How does a small protein hold on to a surface made of greasy side chains, scattered charges and exposed backbone? It has to cover the nonpolar parts without crowding them, and give any polar group it buries a partner. The target here is a bacterial EVE domain-containing protein, and the binder is a 78-residue miniprotein that meets it with a four-stranded sheet and a helix.

Target sequence: MQYWWVNQNQTYKREVPGGFLWSPKTRADGAKNPFYEYMREVAPGDIIFSFCNTHIKAVGIALAAAETASKPGFGKTGINWAEEGWLVNVEFKELTNQIHPKTHIELIRPHLPAKYSPLQNSGNGLHSVYLAKVPLQWPRFSCS

Starting binder: QELSITAVSANVEGRPLIVGLALFDGKVYAFAFDANKNEFEIFYLDSSSSSEKVSEEEIKELMKELEKELRKKYGLKQ

A model of the two together, with the target as the first chain:
Amino acid sequence: MQYWWVNQNQTYKREVPGGFLWSPKTRADGAKNPFYEYMREVAPGDIIFSFCNTHIKAVGIALAAAETASKPGFGKTGINWAEEGWLVNVEFKELTNQIHPKTHIELIRPHLPAKYSPLQNSGNGLHSVYLAKVPLQWPRFSCS
Amino acid sequence: QELSITAVSANVEGRPLIVGLALFDGKVYAFAFDANKNEFEIFYLDSSSSSEKVSEEEIKELMKELEKELRKKYGLKQ
């Protein structure tokens, strides 16, 4: 079971109610993007934290592996994005109590990955990061 | 102790999974619960004090309260 951050600043209103993640397979110039390649690593049962507008606004469960899909209707958003992309179906739940990661950055910063982090050291999001892994260094427990 | 939960559930490959956020004793946690395995994963997300760690006892209490509420709310079998 893997945990993911998704940066949905531009697409939240479509992707969360629609129940999916979508990214292009490449940048508009055809270059590979490691954050788009992460879509291929999402597995059924993986956990999604949806980040939008400085807050975690939703949590989700991936329902299936990524599949090839054309760009969804985002209106004017993403006009320049490549048409062929990755789609992951997700069951989302919007949070009533949203989390502001920057407020808690001192607890989070030690656990941020050195590369491809969803957050800067300041706690601000990176606009170029669509999907990132959440490190497993955070405390976890099993109950049985 | 006060517990507030916002969660989503889905059957993934025949396994009921519940994922969400919990507010417990003024602290915020993310959690995942596998009801078939009776297993939690819990991540501590929030502290009003940067010097205070969450104790194992606090996590055990949270897991106990979470299991009780999740089984009740989602009609889960033992």
């Amino acid at each position: 079971m893997q945990y993911w951050w998704v940066n949905q600043n531009q697409t939240y209103k479509r992707e969360v109610p629609g129940g999916f993640l979508w990214s292009p397979k490449t940048r508009a110039d055809g270059a590979k993007n490691p954050f788009y390649e992460y879509m291929r690593e999402v597995a059924p049962g993986d956990i999604i934290f949806s980040f939008c507008n400085t807050h975690i606004k939703a949590v989700g469960i991936a329902l299936a592996a990524a599949e090839t899909a054309s760009k969804p209707g985002f209106g004017k958003t993403g006009i320049n994005w490549a048409e062929e992309g990755w789609l992951v179906n997700v069951e989302f739940k919007e949070l009533t109590n949203q989390i502001h990661p920057k407020t808690h950055i001192e607890l989070i910063r030690p656990h941020l990955p050195a590369k491809y982090s969803p957050l800067q050291n300041s706690g601000n999001g990176l606009h170029s990061v669509y999907l990132a892994k959440v490190p497993l260094q955070w405390p976890r427990f099993s109950c049985s | 102790q006060e517990l507030s939960i916002t969660a989503v559930s889905a059957n993934v490959e025949g396994r009921p999974l519940i994922v969400g956020l919990a507010l417990f004793d003024g602290k915020v946690y993310a959690f995942a619960f596998d009801a078939n395995k009776n297993e939690f994963e819990i991540f501590y997300l929030d502290s009003s004090s940067s010097s205070e760690k969450v104790s194992e006892e606090e996590i055990k209490e949270l897991m106990k309260e979470l299991e009780k509420e999740l089984r009740k709310k989602y009609g889960l079998k033992q």

All structures and binding effects described here are inferred by computation, not observed. Each design makes substitutions in the incumbent, the best binder so far, and is compared with it.

## Positions 13 and 56

What happens when glutamate 13 goes to tryptophan and glutamate 56 to arginine? The design ranks worse. Binder Glu13, in a loop, rests against target Pro44, while helical Glu56 has no regular partner. The variant cannot be placed reliably on the target, so neither the added bulk nor the reversed charge can be singled out.

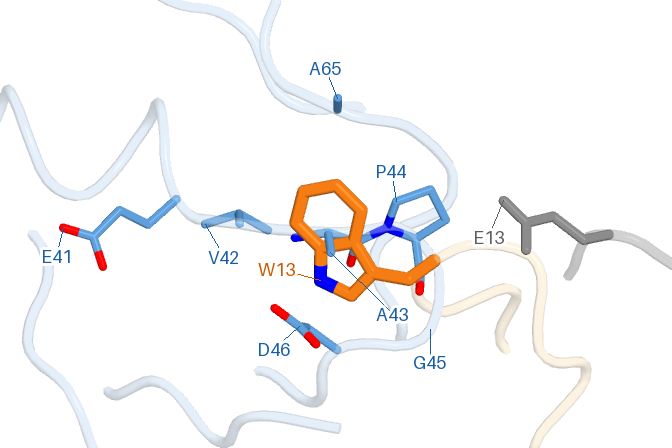
Glutamate 13 to tryptophan, laid onto the earlier pose near target Pro44 and Gly45, with the old side chain gray, the new one orange and the target blue. Here and below, any dashes link polar atoms that lie close in one sampled model; a bond that most other predictions lack is treated as absent in the text.

## Position 9

Does serine 9 to isoleucine help the first strand? It is predicted to bind worse. Binder Ser9 only grazes target Ile61 and Glu91, and with isoleucine the model finds no convincing binding arrangement. The contacts do not say why.

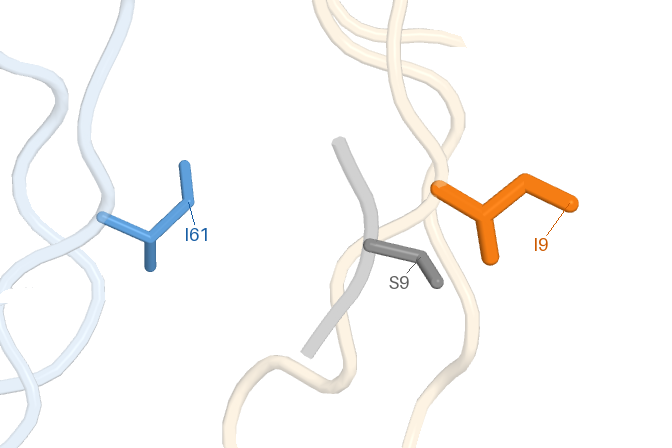
Serine 9 to isoleucine beside target Ile61.

## Position 44

How about tyrosine 44 to arginine, on the fourth strand? This design ranks better and becomes the incumbent. Neither side chain makes lasting contact with the target, so the effect may be indirect. The binder shifts: its Ala30 reaches target Trp138 and its Asn38 forms a backbone hydrogen bond with target Cys143, while its Ala10 and Leu17 lose their packing.

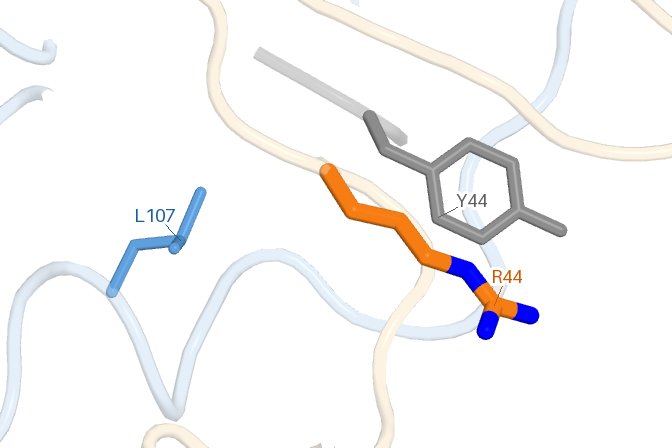
Tyrosine 44 to arginine near target Leu107.

## Position 42

Does one methyl group matter, as in isoleucine 42 to valine? Here the design ranks worse. Binder Ile42 lies against target Phe141 and makes a backbone hydrogen bond with Pro139; valine only brushes that stretch. The binder moves, giving up the new Ala30 and Asn38 contacts, which suggests that the longer side chain steadies this particular pose.

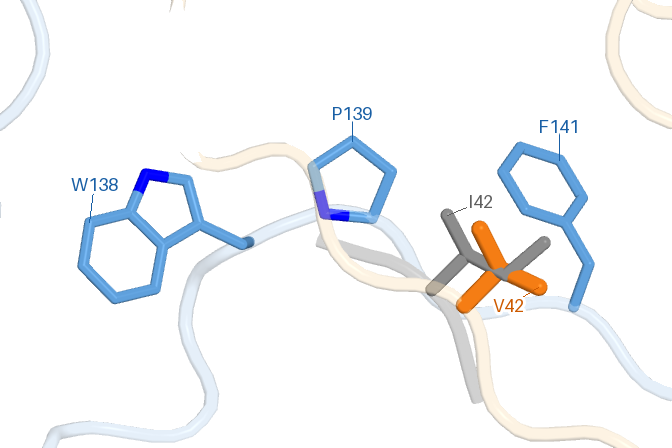
Isoleucine 42 to valine beside target Trp138, Pro139 and Phe141.

## Positions 19 and 40

What of valine 19 to alanine together with phenylalanine 40 to methionine? The pair is predicted to bind better, and both are carried forward. On the second strand, binder Ala19 still touches target Ile47 and Ile61. On the fourth, position 40 stops packing against target Cys143 and moves its backbone hydrogen bond from Phe141 to Cys143. As the binder resettles, its Ala32 meets target Tyr3 and Ile47. Less bulk may let the sheet sit closer, though either substitution could be responsible.

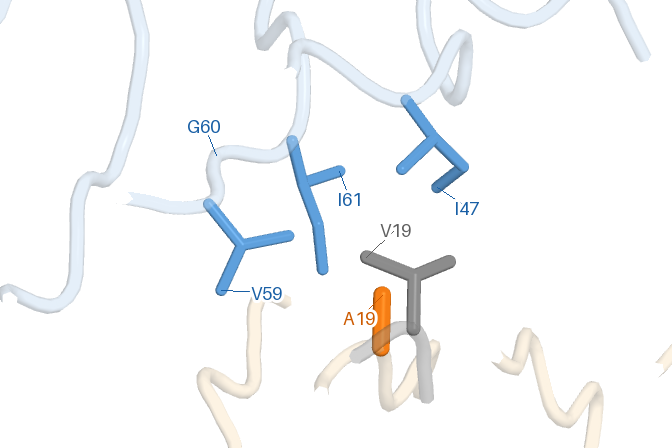
Valine 19 to alanine among target Ile47, Val59, Gly60 and Ile61.

## Positions 8, 15 and 48

What follows from valine 8 to lysine, arginine 15 to aspartate and serine 48 to asparagine? The design ranks far worse, with no dependable pose. Binder Val8 nestles among target Val59, Gly60, Ile61, Glu91 and Lys93, whereas binder Arg15 and Ser48 only skim the surface. A charge in valine's snug spot is the likeliest cost, but it is not tested alone.

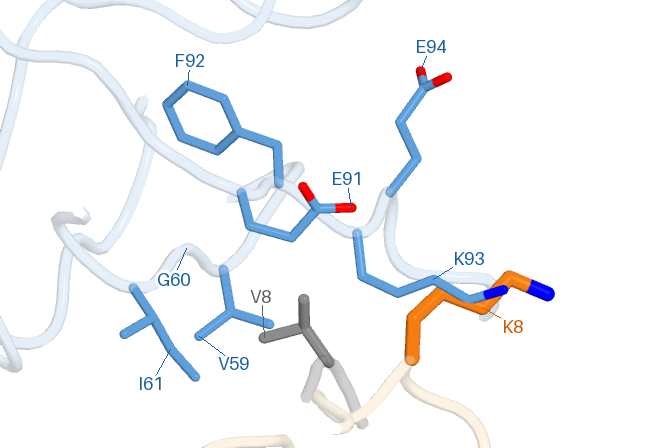
Valine 8 to lysine, laid onto the earlier pose by target Val59, Ile61, Glu91 and Lys93.

## Positions 8, 42 and 47

And valine 8 to tryptophan, with isoleucine 42 to tryptophan and serine 47 to asparagine? Predicted binding is much worse, and the binder's placement becomes uncertain. Besides Val8's niche, the substitutions affect binder Ile42, which packs and backbone-pairs with target Phe141, and binder Ser47, hydrogen-bonded through backbone to target His104. Large rings may not fit where compact, branched side chains sit.

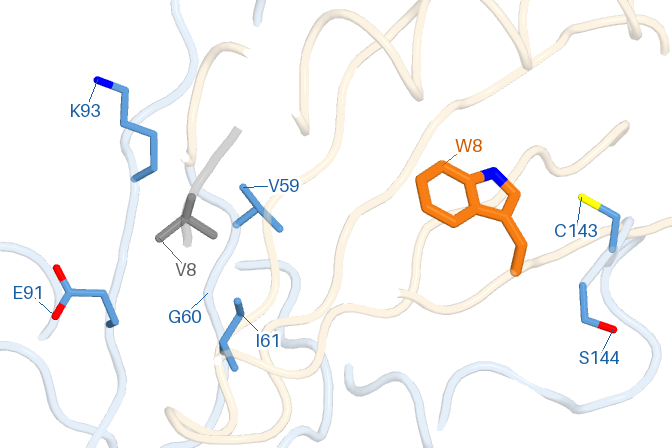
Valine 8 to tryptophan, laid onto the earlier pose by target Val59, Ile61, Glu91 and Lys93.

## Position 43

What does a hydroxyl do in phenylalanine 43 to tyrosine? It makes the design rank worse. Binder Phe43, on the fourth strand, sits among target Tyr3, Phe49, Trp138 and Arg140; tyrosine keeps only Trp138. The longer, polar-tipped ring is probably hard to accommodate in this largely aromatic pocket.

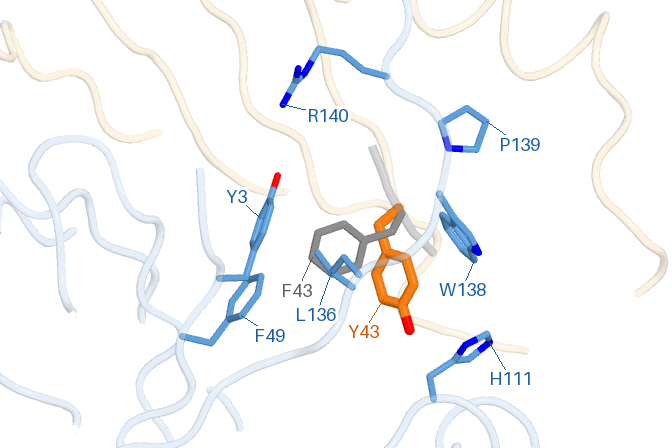
Phenylalanine 43 to tyrosine among target Tyr3, Phe49, Trp138 and Arg140.

## Position 45

How does leucine 45 to lysine fare, further along that strand? It is predicted to bind worse. Binder Leu45 leans on target Trp138, but lysine lies against Leu107 instead, and binder Ala30 and Phe43 both lose target Phe49. A charged tip seems ill suited to this oily patch.

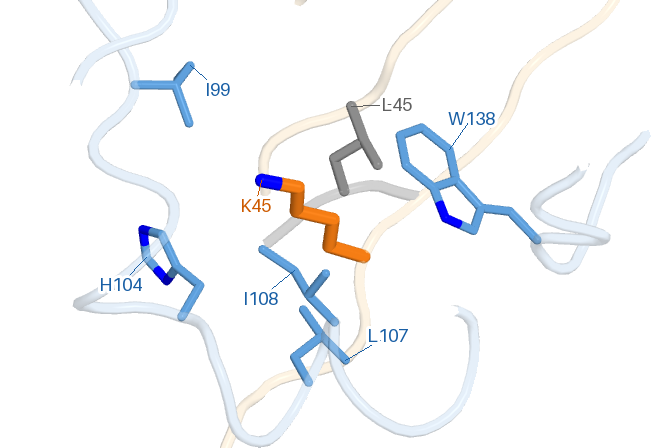
Leucine 45 to lysine, with the old binder laid onto the new pose near target Leu107 and Trp138.

## Position 43 again

What if the substitution is phenylalanine 43 to leucine? The design ranks better and takes over as incumbent. Binder Leu43 keeps target Trp138 and picks up His111, while letting go of Tyr3, Phe49 and Arg140. Binder Ala30 regains Trp138, though backbone hydrogen bonds at binder positions 40 and 42 lapse. The contacts alone hardly explain the gain, but taken with tyrosine, the result suggests a pocket that prefers a smaller nonpolar occupant.

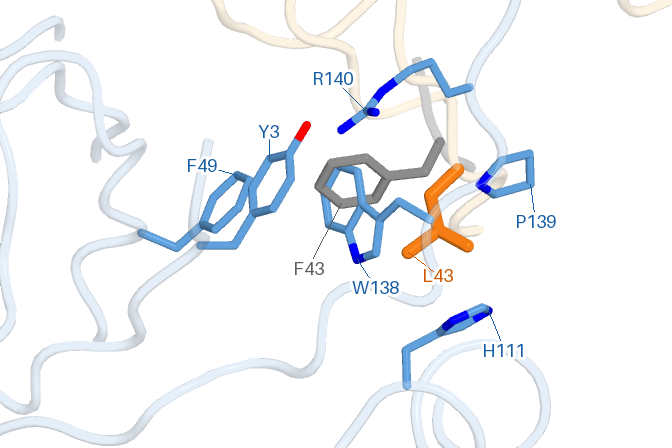
Phenylalanine 43 to leucine among target Tyr3, Phe49, His111 and Trp138.

## Position 17

What does leucine 17 to tyrosine bring to the second strand? A worse ranking. Both side chains cover target Gly45 and Ile61, so the ring finds no new partner. Meanwhile binder Thr6 loses its hydrogen bond to target Thr96, and binder Val8 loses target Phe92. The extra bulk may nudge the neighbouring strand out of place.

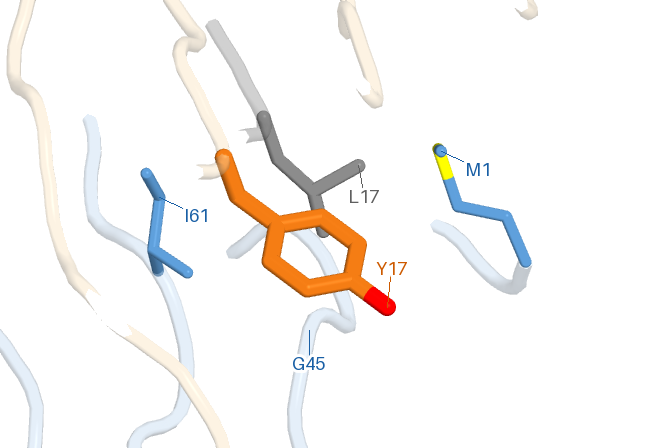
Leucine 17 to tyrosine near target Met1, Gly45 and Ile61.

## Positions 21, 45 and 46

What comes of leucine 21 to phenylalanine, leucine 45 to phenylalanine and aspartate 46 to alanine? This design is predicted to bind better, and all three substitutions stay. Binder Phe21, on the second strand, keeps target Leu95 and Ile99 and adds Phe49, Ile56 and Val59. Binder Phe45 gives up a backbone hydrogen bond to target His104 but spreads beyond Ile99 to Trp5, Phe49, Ile56 and Trp138. Binder Ala46 touches His104, as the aspartate does. The rings appear to fill a shared hydrophobic hollow, although the credit belongs to the set.

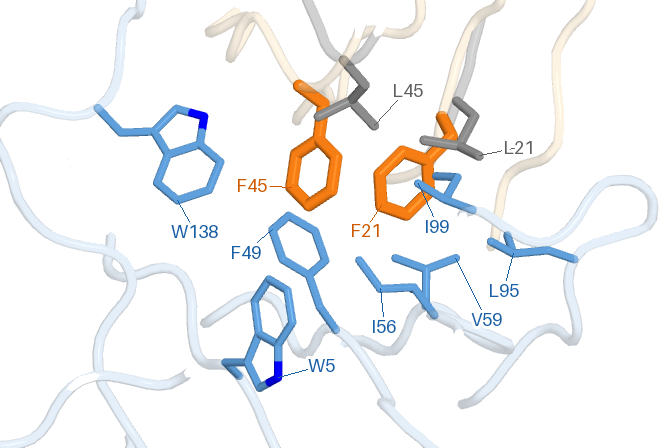
Leucine 21 and leucine 45 to phenylalanine among target Trp5, Phe49, Ile56, Ile99 and Trp138.

## Positions 12, 17 and 59

Where do valine 12 to serine, leucine 17 to tryptophan and isoleucine 59 to leucine lead? To a far worse ranking. Binder Val12 packs against target Pro44 and Gly45, which serine merely grazes. Binder Trp17 adds target Met1 to its old partners, and helical Leu59 keeps target Phe141. Binder Thr6, Val8 and Ala32 each lose a contact. Weaker packing at 12 and crowding at 17 are both plausible causes.

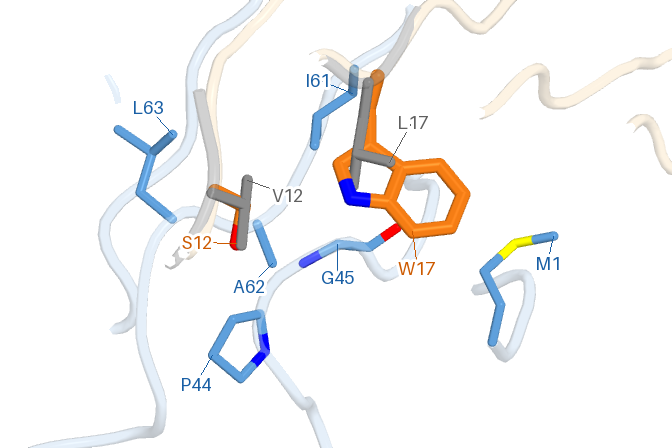
Valine 12 to serine and leucine 17 to tryptophan near target Met1, Pro44, Gly45 and Ile61.

## Positions 21, 39 and 45

How does the target take phenylalanine 21 to tryptophan, glutamate 39 to arginine and phenylalanine 45 to tyrosine? The design is predicted to bind far worse. Binder Trp21 loses target Ile99, and binder Tyr45 loses Trp5 and Phe49. Binder Arg39 drops glutamate's contact with target Ser144 and only skims nearby residues. The hollow may reject larger rings with polar groups, though the arginine could share the blame.

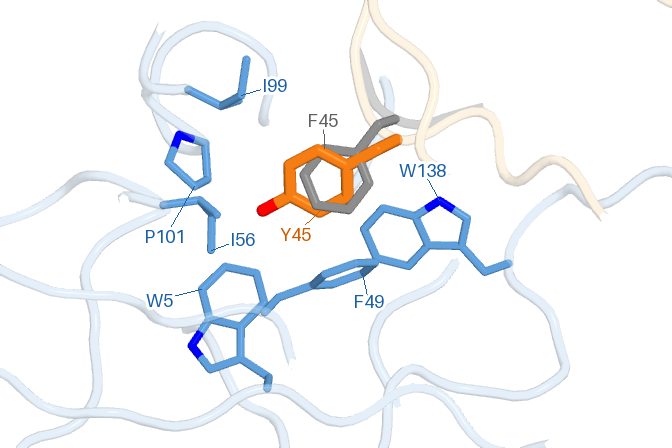
Phenylalanine 45 to tyrosine among target Trp5, Phe49, Ile56, Ile99 and Trp138.

## Positions 63 and 67

Does the helix respond to methionine 63 to phenylalanine and glutamate 67 to lysine? The ranking is about the same, so the incumbent stands. Binder Phe63 covers target Phe141, Ser142 and Cys143, just as methionine does. Binder Lys67 faintly reaches the target's tail, where glutamate has no firm contact. Little new surface seems to be buried.

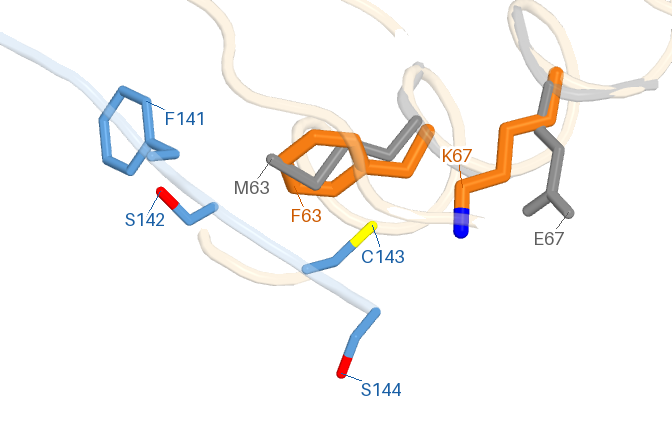
Methionine 63 to phenylalanine and glutamate 67 to lysine along target Phe141 to Ser144.

## Positions 21 and 30

What about phenylalanine 21 to aspartate with alanine 30 to asparagine? This ranks far worse, and no credible complex emerges. Binder Phe21 and Ala30, the latter on the third strand, both press on target Phe49. Polar replacements would have to shed water in a hollow with little to bond to, which probably accounts for the loss.

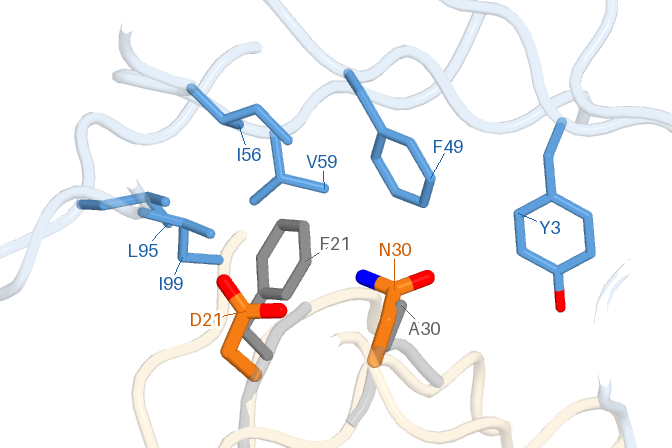
Phenylalanine 21 to aspartate and alanine 30 to asparagine, laid onto the earlier pose near target Phe49, Ile56 and Ile99.

## Positions 29 and 42

What is the effect of tyrosine 29 to phenylalanine plus isoleucine 42 to valine? Predicted binding is essentially unchanged, and neither is kept. Binder position 29 stays clear of the target either way. Position 42 now holds target Phe141 through a backbone hydrogen bond, which valine preserves. With no side-chain packing left to lose, the methyl group apparently matters less than in the earlier pose.

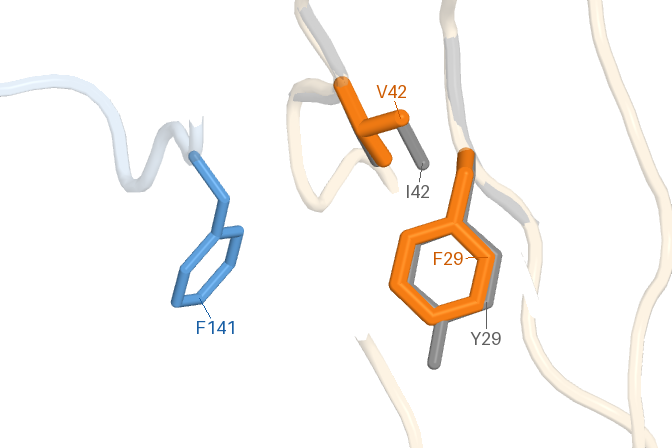
Isoleucine 42 to valine and tyrosine 29 to phenylalanine, with target Phe141.

## Positions 42, 44 and 49

Do isoleucine 42 to valine, arginine 44 to glutamine and serine 49 to lysine shift the balance? The design ranks about level, leaving the incumbent in place. Binder Val42 keeps its backbone bond, and loop position 49 stays off the target. Like Arg44, binder Gln44 packs against target Leu107 and makes backbone-mediated hydrogen bonds with Trp138 and Pro139, so arginine's charge seems dispensable here.

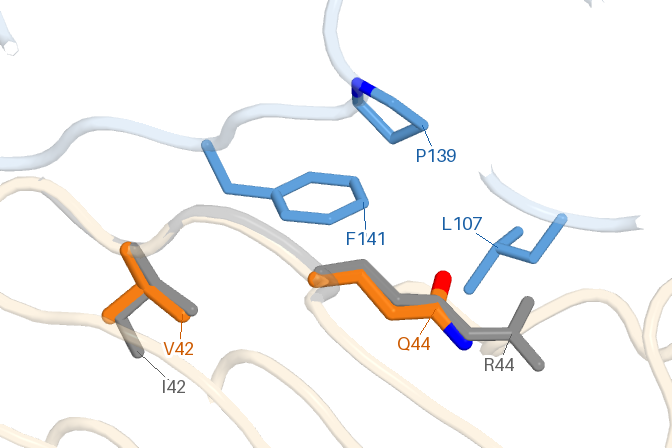
Arginine 44 to glutamine and isoleucine 42 to valine near target Leu107, Pro139 and Phe141.

## Positions 42 and 59

What results from isoleucine 42 to phenylalanine and isoleucine 59 to tryptophan? Binding is predicted to be far worse. Binder Phe42 touches target Met1 and Phe141 but forfeits the backbone hydrogen bond, and Trp59 loses the helix's contact with Phe141 at that position. The binder shifts, and its Ala19, Phe21 and Ala32 each lose a partner. The added bulk may pry the strands apart.

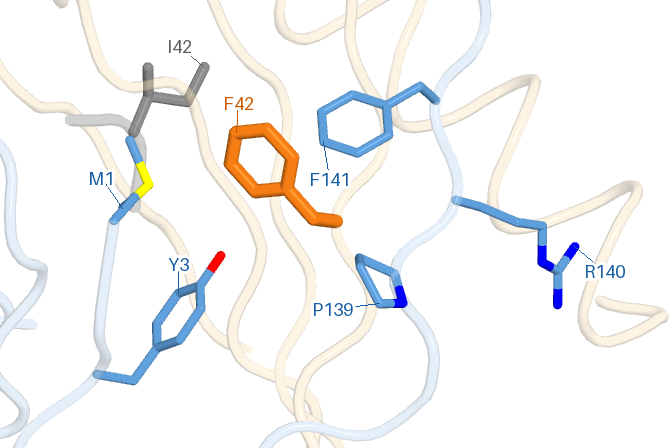
Isoleucine 42 to phenylalanine, with the old binder laid onto the new pose near target Met1 and Phe141.

## What the predictions favor

The best design is the one that introduces Phe21, Phe45 and Ala46, and it also carries Ala19, Met40, Leu43 and Arg44. It ranks far better than the start, with a confidently modelled interface.

Final binder: QELSITAVSANVEGRPLIAGFALFDGKVYAFAFDANKNEMEILRFASSSSSEKVSEEEIKELMKELEKELRKKYGLKQ

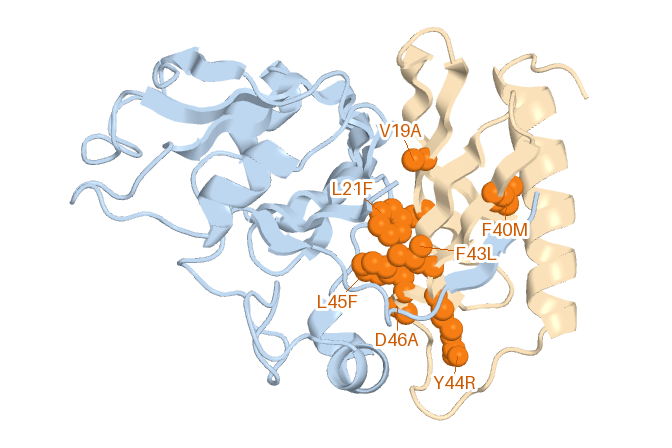
The final complex, with the target pale blue, the binder pale orange and the side chains that differ from the start as orange spheres.

The predictions favor nonpolar side chains sized to their sites. Phenylalanines at binder positions 21 and 45 share the hollow around target Phe49, Ile56 and Ile99, with small Ala30 alongside. Binder position 43, beside target Trp138, does best with leucine. Compact binder Val8, Val12, Leu17 and Ala19 cover the surface around target Gly45 and Ile61.

The binder's fourth strand pairs with the target's tail through backbone hydrogen bonds at positions 40, 42 and 44, while its Glu41 forms a salt bridge with target Arg140. Position 42 suits a compact, branched residue, and 44 appears to accept arginine or glutamine. From the helix, nonpolar binder Ile59 and Met63 cover target Phe141.

On the binder, the predictions advise against charge at 8, 21 and 45, tyrosine at 43 and 45, tryptophan at 21, and large rings at 8, 17, 42 and 59. The warnings about tyrosine at 17 and 43 and lysine at 45 are the firmest, because those substitutions are tested alone.